The surface that this binder covers on its target, the large ribosomal subunit protein bL9 of Lactococcus lactis subsp. cremoris, is mostly helical. Charged side chains, chiefly glutamates, lie at one end, and a hydrophobic patch of leucines, alanines and phenylalanines extends toward the other. The binder is a 63-residue minibinder that meets this surface mainly with its second helix. All structures and binding effects described here were computed, not measured.

Target sequence: MKVVFLEDVKGQGKKGQIKEVPTGYAQNFLIKKNLAKVATAAALSEVKGQAKAKEKEEAEFLAEAKALKEVLEKDETVVEIKMKVGQTGHTFGAVDKADIAKALKSQFGLKLDKRKIQLINKIQALGTKDVPVKLHRDVTAVVKVKISEA

Starting binder sequence: MSRAERIQAAQRRVKRKQRRAAAQPASSEEAIRRKGQETLRLVAQLFRLGQELMEELDREARQ

Here is the predicted structure of the unmutated complex.
């Protein structure tokens, strides 16, 4: 009996896999437990439809990432971080990925994992620095980070 | 309207707002800045929702 697996079944098949199995095993276990169903045209169409729906959602997420990149890279879009400056003009401490992630969330409502912020060295000086931020596998936005005196 | 159609419409609306803001400088610098921040927050919210959906789909595929 040919079945399509609805769930991973150890030693037998993975979710979405089409496989010939013994009819008794299929009817009395897999189908009865709703772990698989008969590989009809309708069942195969459903599996293909789910894969197509995921592909569509991936394309839409890419478009959302591109739209965010366009807005982040506008000239007026600047992440501001204030720091104390010592008597020599050096900052007290440094700005790292976590500080930038916090500022992005508080100032822009953008919640990102700090690992997506491509900062090689902590920022220890006043001024504006271009910081690459990975929004998507194929989309990186360059965010302007302005460090100013508190 | 589908989720995809709503998101696409919002993306087009955001893109038109960005072009309009760039084409109409100096009516009010503060008003332009405030509009830019509102647009960014909307687009960031849509991106976050898309990110959460993709994470959920990936989690389901691993189970």
């Amino acid at each position: 009996m040919k079945v399509v697996f609805l769930e991973d079944v150890k030693g037998q098949g993975k979710k979405g896999q089409i496989k010939e199995v013994p009819t008794g095993y299929a009817q009395n276990f897999l189908i009865k437990k709703n772990l698989a169903k008969v590989a009809t045209a309708a069942a195969l169409s459903e599996v293909k439809g789910q894969a197509k729906a995921k592909e569509k959602e991936e394309a839409e997420f890419l478009a959302e990432a591109k739209a965010l990149k366009e807005v982040l890279e506008k000239d007026e879009t600047v992440v501001e971080i204030k720091m104390k400056v010592g008597q020599t003009g050096h900052t007290f401490g440094a700005v790292d990925k976590a500080d930038i992630a916090k500022a992005l969330k508080s100032q822009f409502g953008l919640k990102l994992d700090k690992r997506k912020i491509q900062l090689i060295n902590k920022i220890q000086a006043l001024g504006t620095k271009d910081v690459p931020v990975k929004l998507h596998r194929d989309v990186t936005a360059v965010v302007k980070v302005k460090i100013s005196e508190a | 309207m589908s989720r995809a159609e709503r998101i696409q419409a919002a993306q087009r609306r955001v893109k038109r707002k960005q072009r309009r803001a760039a084409a109409q400088p100096a009516s009010s610098e503060e008003a332009i800045r405030r509009k830019g921040q509102e647009t960014l927050r909307l687009v960031a919210q849509l991106f976050r929702l898309g990110q959460e959906l993709m994470e959920e789909l990936d989690r389901e595929a691993r189970q």

Each trial was built on the best design so far, called the reference, and compared with it. The starting binder was the initial reference.

The first trial made the change I7P in the binder's first helix, where the isoleucine had rested against target E64. With I7P applied, predicted binding to the target was maintained. The proline made no lasting contact, the binder shifted its position, and binder D58 lost its salt bridge to target K54. Proline tends to disrupt helices, so its acceptance suggested that little depended on this spot. The change was not kept.

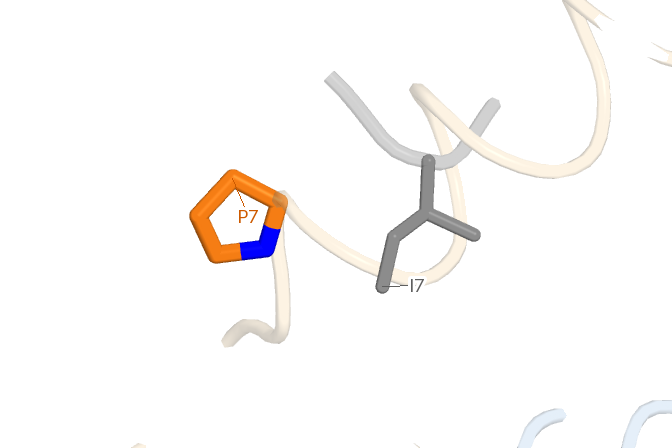
I7P is shown with the old binder laid onto the new pose, the old side chain gray and the new one orange; target residues, blue in close-ups, are too distant to be drawn here. These views use one predicted model apiece and draw its polar contacts as dashes; the discussion ignores those that don't recur across predictions.

Trial 2 turned to the second helix with M54Y, replacing a methionine that lay against target E57, E58 and F61. The change was predicted to hurt binding. The variant could not be placed reliably on the target, leaving no new contacts to interpret. A plausible reason is that the long, rigid tyrosine did not fit where a flexible methionine had. The reference stayed as it was.

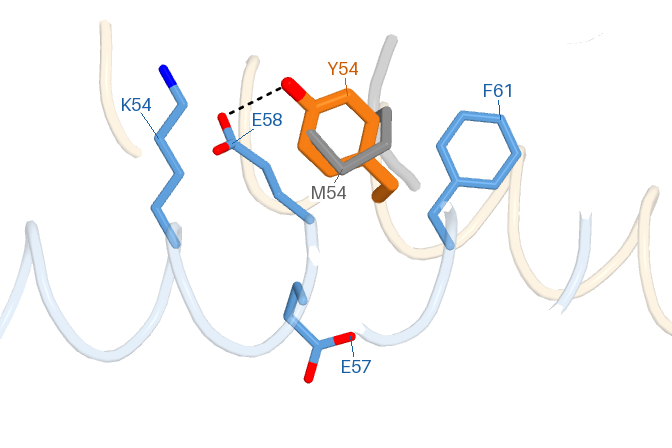
M54Y is shown with target K54, E57, E58 and F61.

Trial 3 tried I7F, again replacing the isoleucine that touched target E64. As far as modelled binding went, I7F was neutral, and it was set aside. The phenylalanine found no steady partner, and the salt bridge from binder D58 to target K54 again disappeared. Two very different replacements had now been tolerated, which implied that position 7 contributed little.

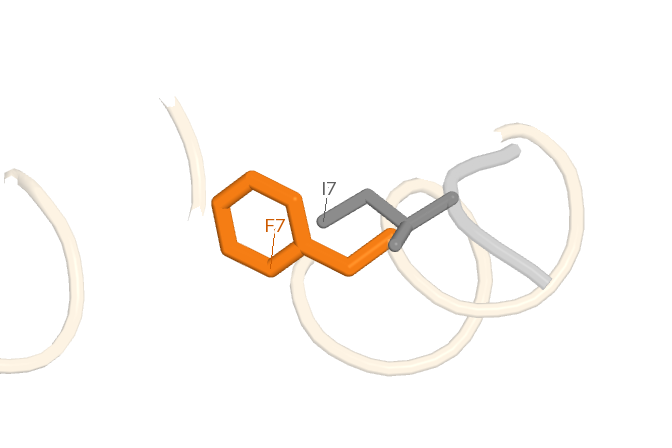
I7F is shown with the old binder laid onto the new pose and no target residue near enough to draw.

Trial 4 made F47M. This binder phenylalanine sat among target F61, A65, L68, L110 and L135, where helix, loop and strand come together. Set against the reference, the variant was computed to bind less well. No trustworthy bound arrangement emerged, and F47 stayed. Methionine is also hydrophobic, so the pocket probably needed the broad, flat shape of a ring as well as a nonpolar surface.

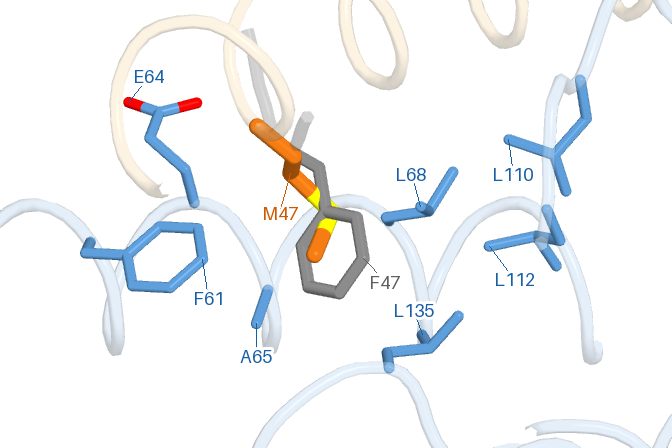
F47M is shown with target F61, E64, A65, L68, L110, L112 and L135.

Trial 5 introduced L46F at a binder leucine that only grazed target E64. Per the model, L46F probably left recognition of the target intact. The ring made fuller contact with E64, but leaning a hydrophobic group on a charged, flexible side chain may offer little reward. The leucine was retained.

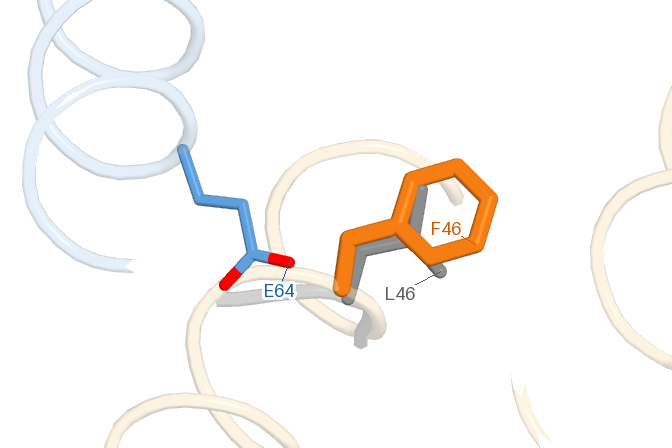
L46F is shown beside target E64.

Trial 6 made G50S, at a glycine in the second helix that scarcely reached target F61 and E64. With G50S, the binder was predicted to hold the target far more firmly. The serine settled against both residues, and binder L46 now rested on E64 too. Farther along, binder L40 lost target L72, and binder R41 gave up its packing against target F108 and its hydrogen bond to the backbone of target Q107. A small side chain likely filled a gap left by glycine, and it may also have steadied the helix, since glycine makes a backbone unusually flexible. This variant became the reference.

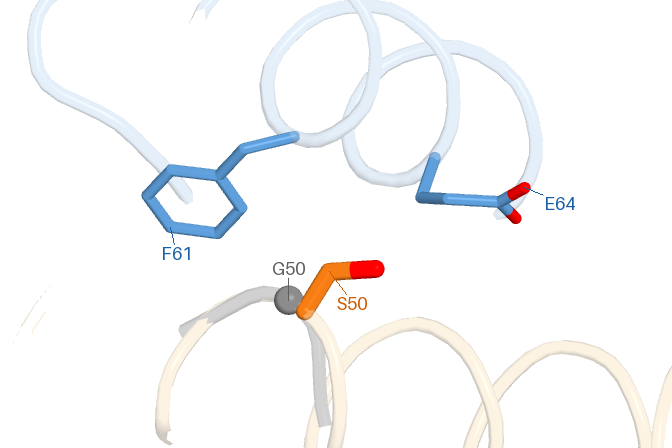
G50S is shown with target F61 and E64.

Trial 7 tested L40Y, where the binder's leucine touched target V71 and F108. With L40Y applied, expected binding was greatly reduced. The model gave no dependable placement for the variant, and the change was dropped. Tyrosine may have been too bulky for this hydrophobic site, or its hydroxyl may have lacked a partner there.

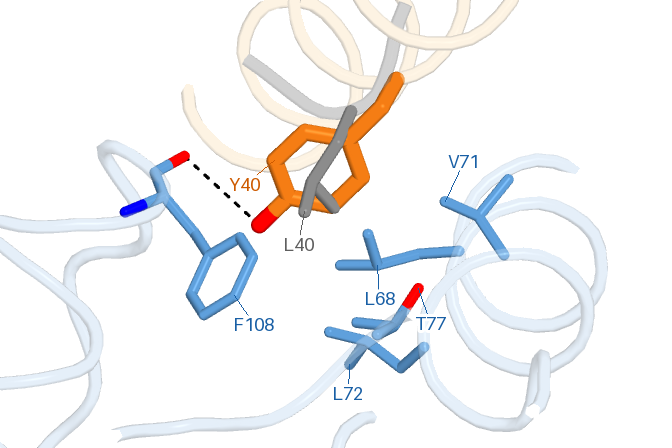
L40Y is shown with target L68, V71, L72, T77 and F108.

Trial 8 combined V43T and M54L. Binder V43 had lain against target A67 and L68, and binder M54 against target E57, E58 and F61. The paired change helped predicted binding, and both substitutions were carried into the new reference. Each new residue kept its predecessor's partners, while binder K15 gained a salt bridge to target E60 and binder L40 regained target L72. Threonine is close to valine in shape, and leucine has less flexibility to lose on binding than methionine. A subtly better fit was therefore plausible, but this trial could not assign it to either change.

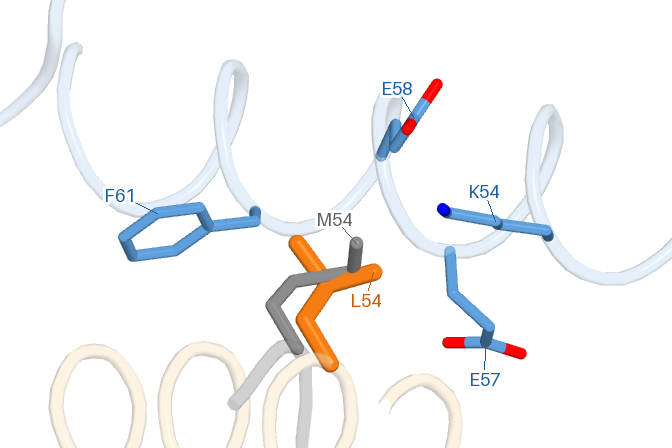
M54L is shown with target K54, E57, E58 and F61.

Trial 9 paired E29P with the reversal T43V. Binder E29 had no regular contact with the target, whereas T43 touched target A67 and L68. As far as computed binding went, the pair was neutral. The proline stayed clear of the target, and the valine took up the same contacts as threonine. This hinted that M54L had mattered more in the preceding trial, although the accompanying proline prevented a clean comparison. The reference kept E29 and T43.

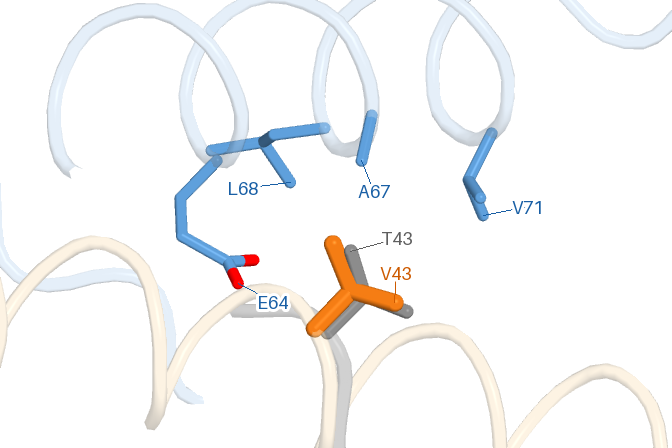
T43V is shown with target E64, A67, L68 and V71.

Trial 10 made F47A and L53N. In the reference, binder F47 contacted target F61, E64, A65, L68, L110 and L135, and binder L53 lay on target E57. Compared with that reference, the variant's predicted binding was far inferior. Alanine reached only E64, and binder L54 lost target F61. The asparagine stayed against E57 and hydrogen-bonded to it, and binder L57 picked up target A53, but these additions did not compensate. Emptying the hydrophobic pocket was the likeliest cause, though L53N may have contributed. Neither change was kept.

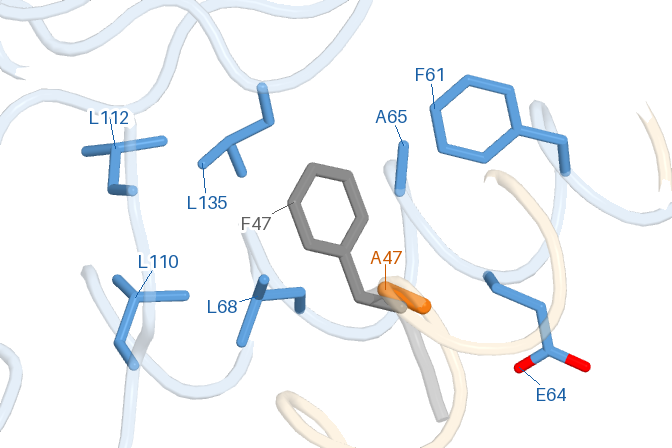
F47A is shown with target F61, E64, A65, L68, L110, L112 and L135.

Trial 11 joined R41K, at an arginine that just brushed target F108, with F47N, at the ring seated between target F61, L68 and their neighbours. Per the model, the pair probably impaired recognition severely, and it was discarded. No convincing complex was obtained. Lysine preserves arginine's charge, whereas asparagine puts a small polar group in place of a large nonpolar one, so suspicion fell mainly on F47N without its effect being isolated.

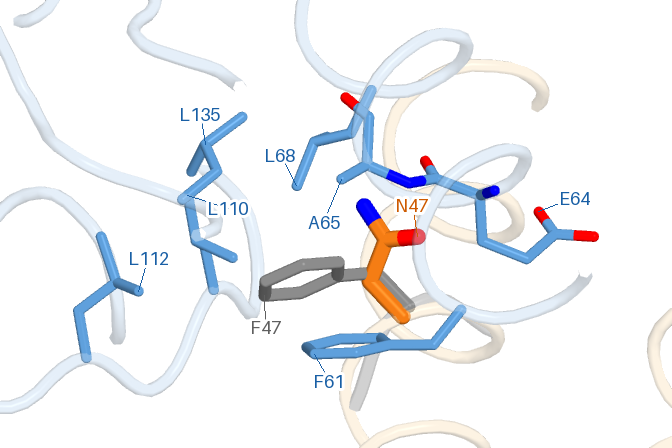
F47N is shown with the variant laid onto the earlier design's pose, among target F61, E64, A65, L68, L110, L112 and L135.

Trial 12 combined L40I and L54H. Binder L40 had touched target V71, L72 and F108, and binder L54 target E57, E58 and F61. With both changes, the modelled binder held the target about as firmly, and the reference stood. Isoleucine kept V71 and F108 but lost L72. Histidine lost E58, stayed against E57 and F61, and formed hydrogen bonds with E57. Polar bonding may have offset lost packing, and histidine's smaller ring may have fitted where tyrosine's had not.

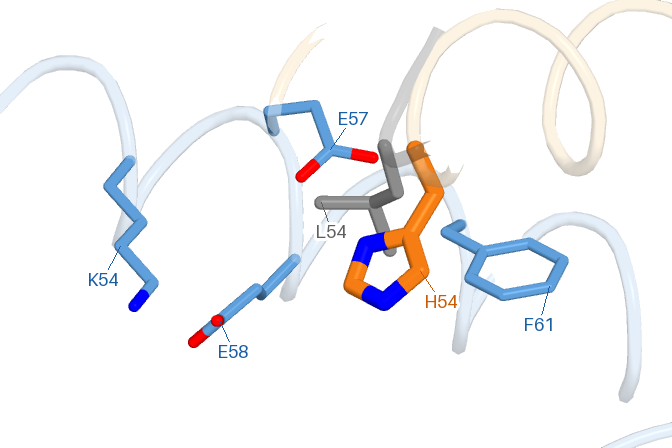
L54H is shown with target K54, E57, E58 and F61.

Trial 13 made L40V alone, shortening the side chain that met target V71, L72 and F108. With L40V applied, predicted binding was essentially preserved. Valine no longer reached L72, binder L54 lost target F61, and the bridge from binder K15 to target E60 disappeared. Meanwhile, binder Q37 and R41 hydrogen-bonded to the backbone of target Q107, and Q37 leaned on F108. Position 40 apparently tolerated a smaller aliphatic residue, perhaps because its neighbours made up the difference. The change was not adopted.

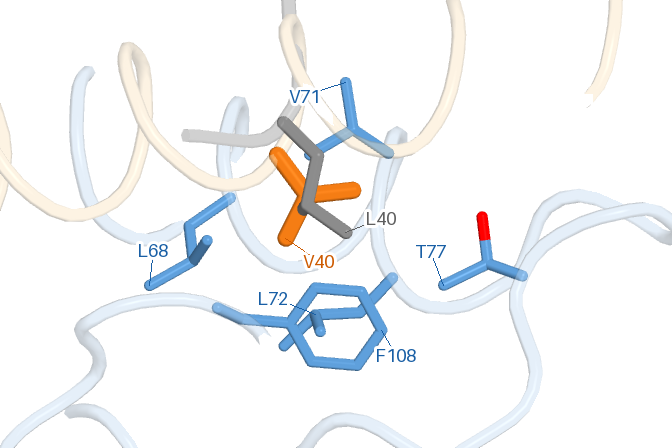
L40V is shown with target L68, V71, L72, T77 and F108.

Trial 14 made T43M and D58Q. Binder T43 had rested on target A67 and L68, and binder D58 had formed a salt bridge with target K54. Together the changes hurt computed binding, and neither was retained. Methionine kept the old contacts and extended to target V71, and binder S50 gained a hydrogen bond to target E64. However, glutamine hardly reached K54, binder L40 lost target L72, and binder L57 lost target E57. The missing charge pair may have mattered, but it had vanished without evident cost in the position 7 trials, so crowding by methionine was also plausible.

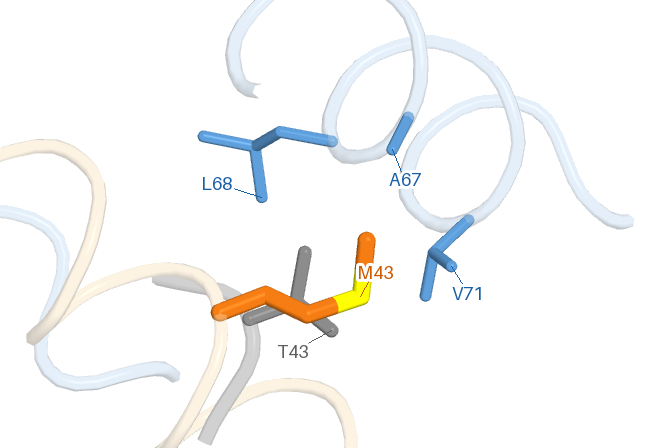
T43M is shown with target A67, L68 and V71.

Trial 15 paired F47Y, in the pocket bounded by target F61, L68, L110 and L135, with L57A, at a leucine lying on target E57. For predicted binding, the combination was neutral, and the reference was unchanged. Tyrosine kept the pocket contacts apart from target E64, added target L112, and hydrogen-bonded to the backbone of L135. Alanine only skimmed E57. The result fitted a need for an aromatic ring at position 47, although a gain from one change could have masked a loss from the other.

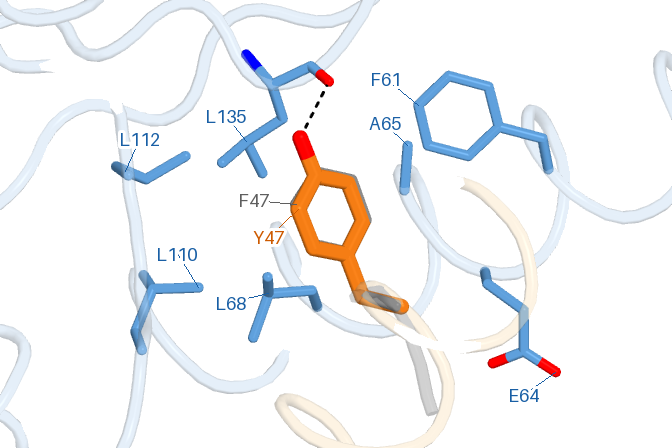
F47Y is shown with target F61, E64, A65, L68, L110, L112 and L135.

Trial 16 made E38R and A61E. Binder E38 had no persistent target partner, and binder A61 lightly touched target E7 and K15. Set against the reference, the variant was about equal in modelled binding. The arginine remained out of contact. The glutamate lay against target K15, made a backbone hydrogen bond with it, and formed a salt bridge with target K54. Binder R41 regained target F108 and hydrogen bonds to the backbone of target S106 and Q107, while binder K15 lost its bridge to target E60. The added contacts brought no clear benefit, possibly because polar groups at the rim compete with water. Neither change was carried forward.

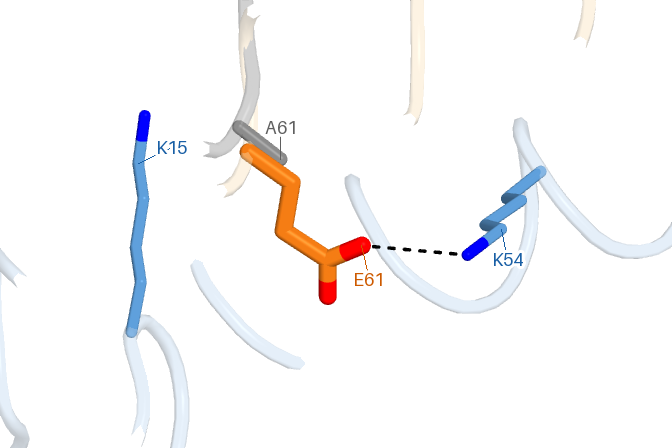
A61E is shown with target K15 and K54.

The best design overall was the reference established in trial 8, carrying V43T, G50S and M54L. It was predicted to bind far better than the starting binder, and its interface was modelled with confidence.

Final binder sequence: MSRAERIQAAQRRVKRKQRRAAAQPASSEEAIRRKGQETLRLTAQLFRLSQELLEELDREARQ

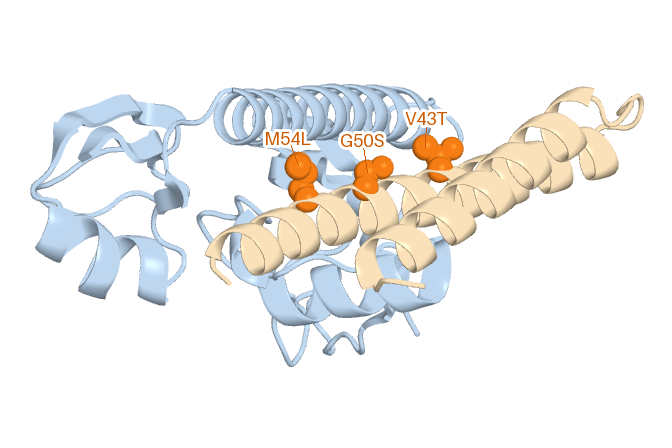
The whole final complex is shown with the target pale blue, the binder pale orange and the side chains that differ from the start as orange spheres.

Against this target, the predictions favor a close-fitting second helix with an aromatic ring at binder position 47, seated among target F61, A65, L68, L110 and L135. Phenylalanine served there, and tyrosine was tolerated alongside L57A. They favor serine over glycine at position 50, next to target F61, the only change that gave a large predicted gain on its own. Position 40 suits an aliphatic side chain such as leucine, isoleucine or valine against target V71 and F108, and position 43 a compact threonine or valine against target A67 and L68. Position 54 suits a medium-sized residue, leucine or possibly histidine, beside target E57 and F61.

The predictions argue against tyrosine at binder positions 40 and 54, loss of the ring at 47, and the combination of T43M with D58Q. Salt bridges from binder K15 to target E60 and from binder D58 to target K54 bordered the final interface, but each could be lost without a clear predicted penalty. The shape and fit of the central side chains appeared to matter more than extra polar contacts around the edge.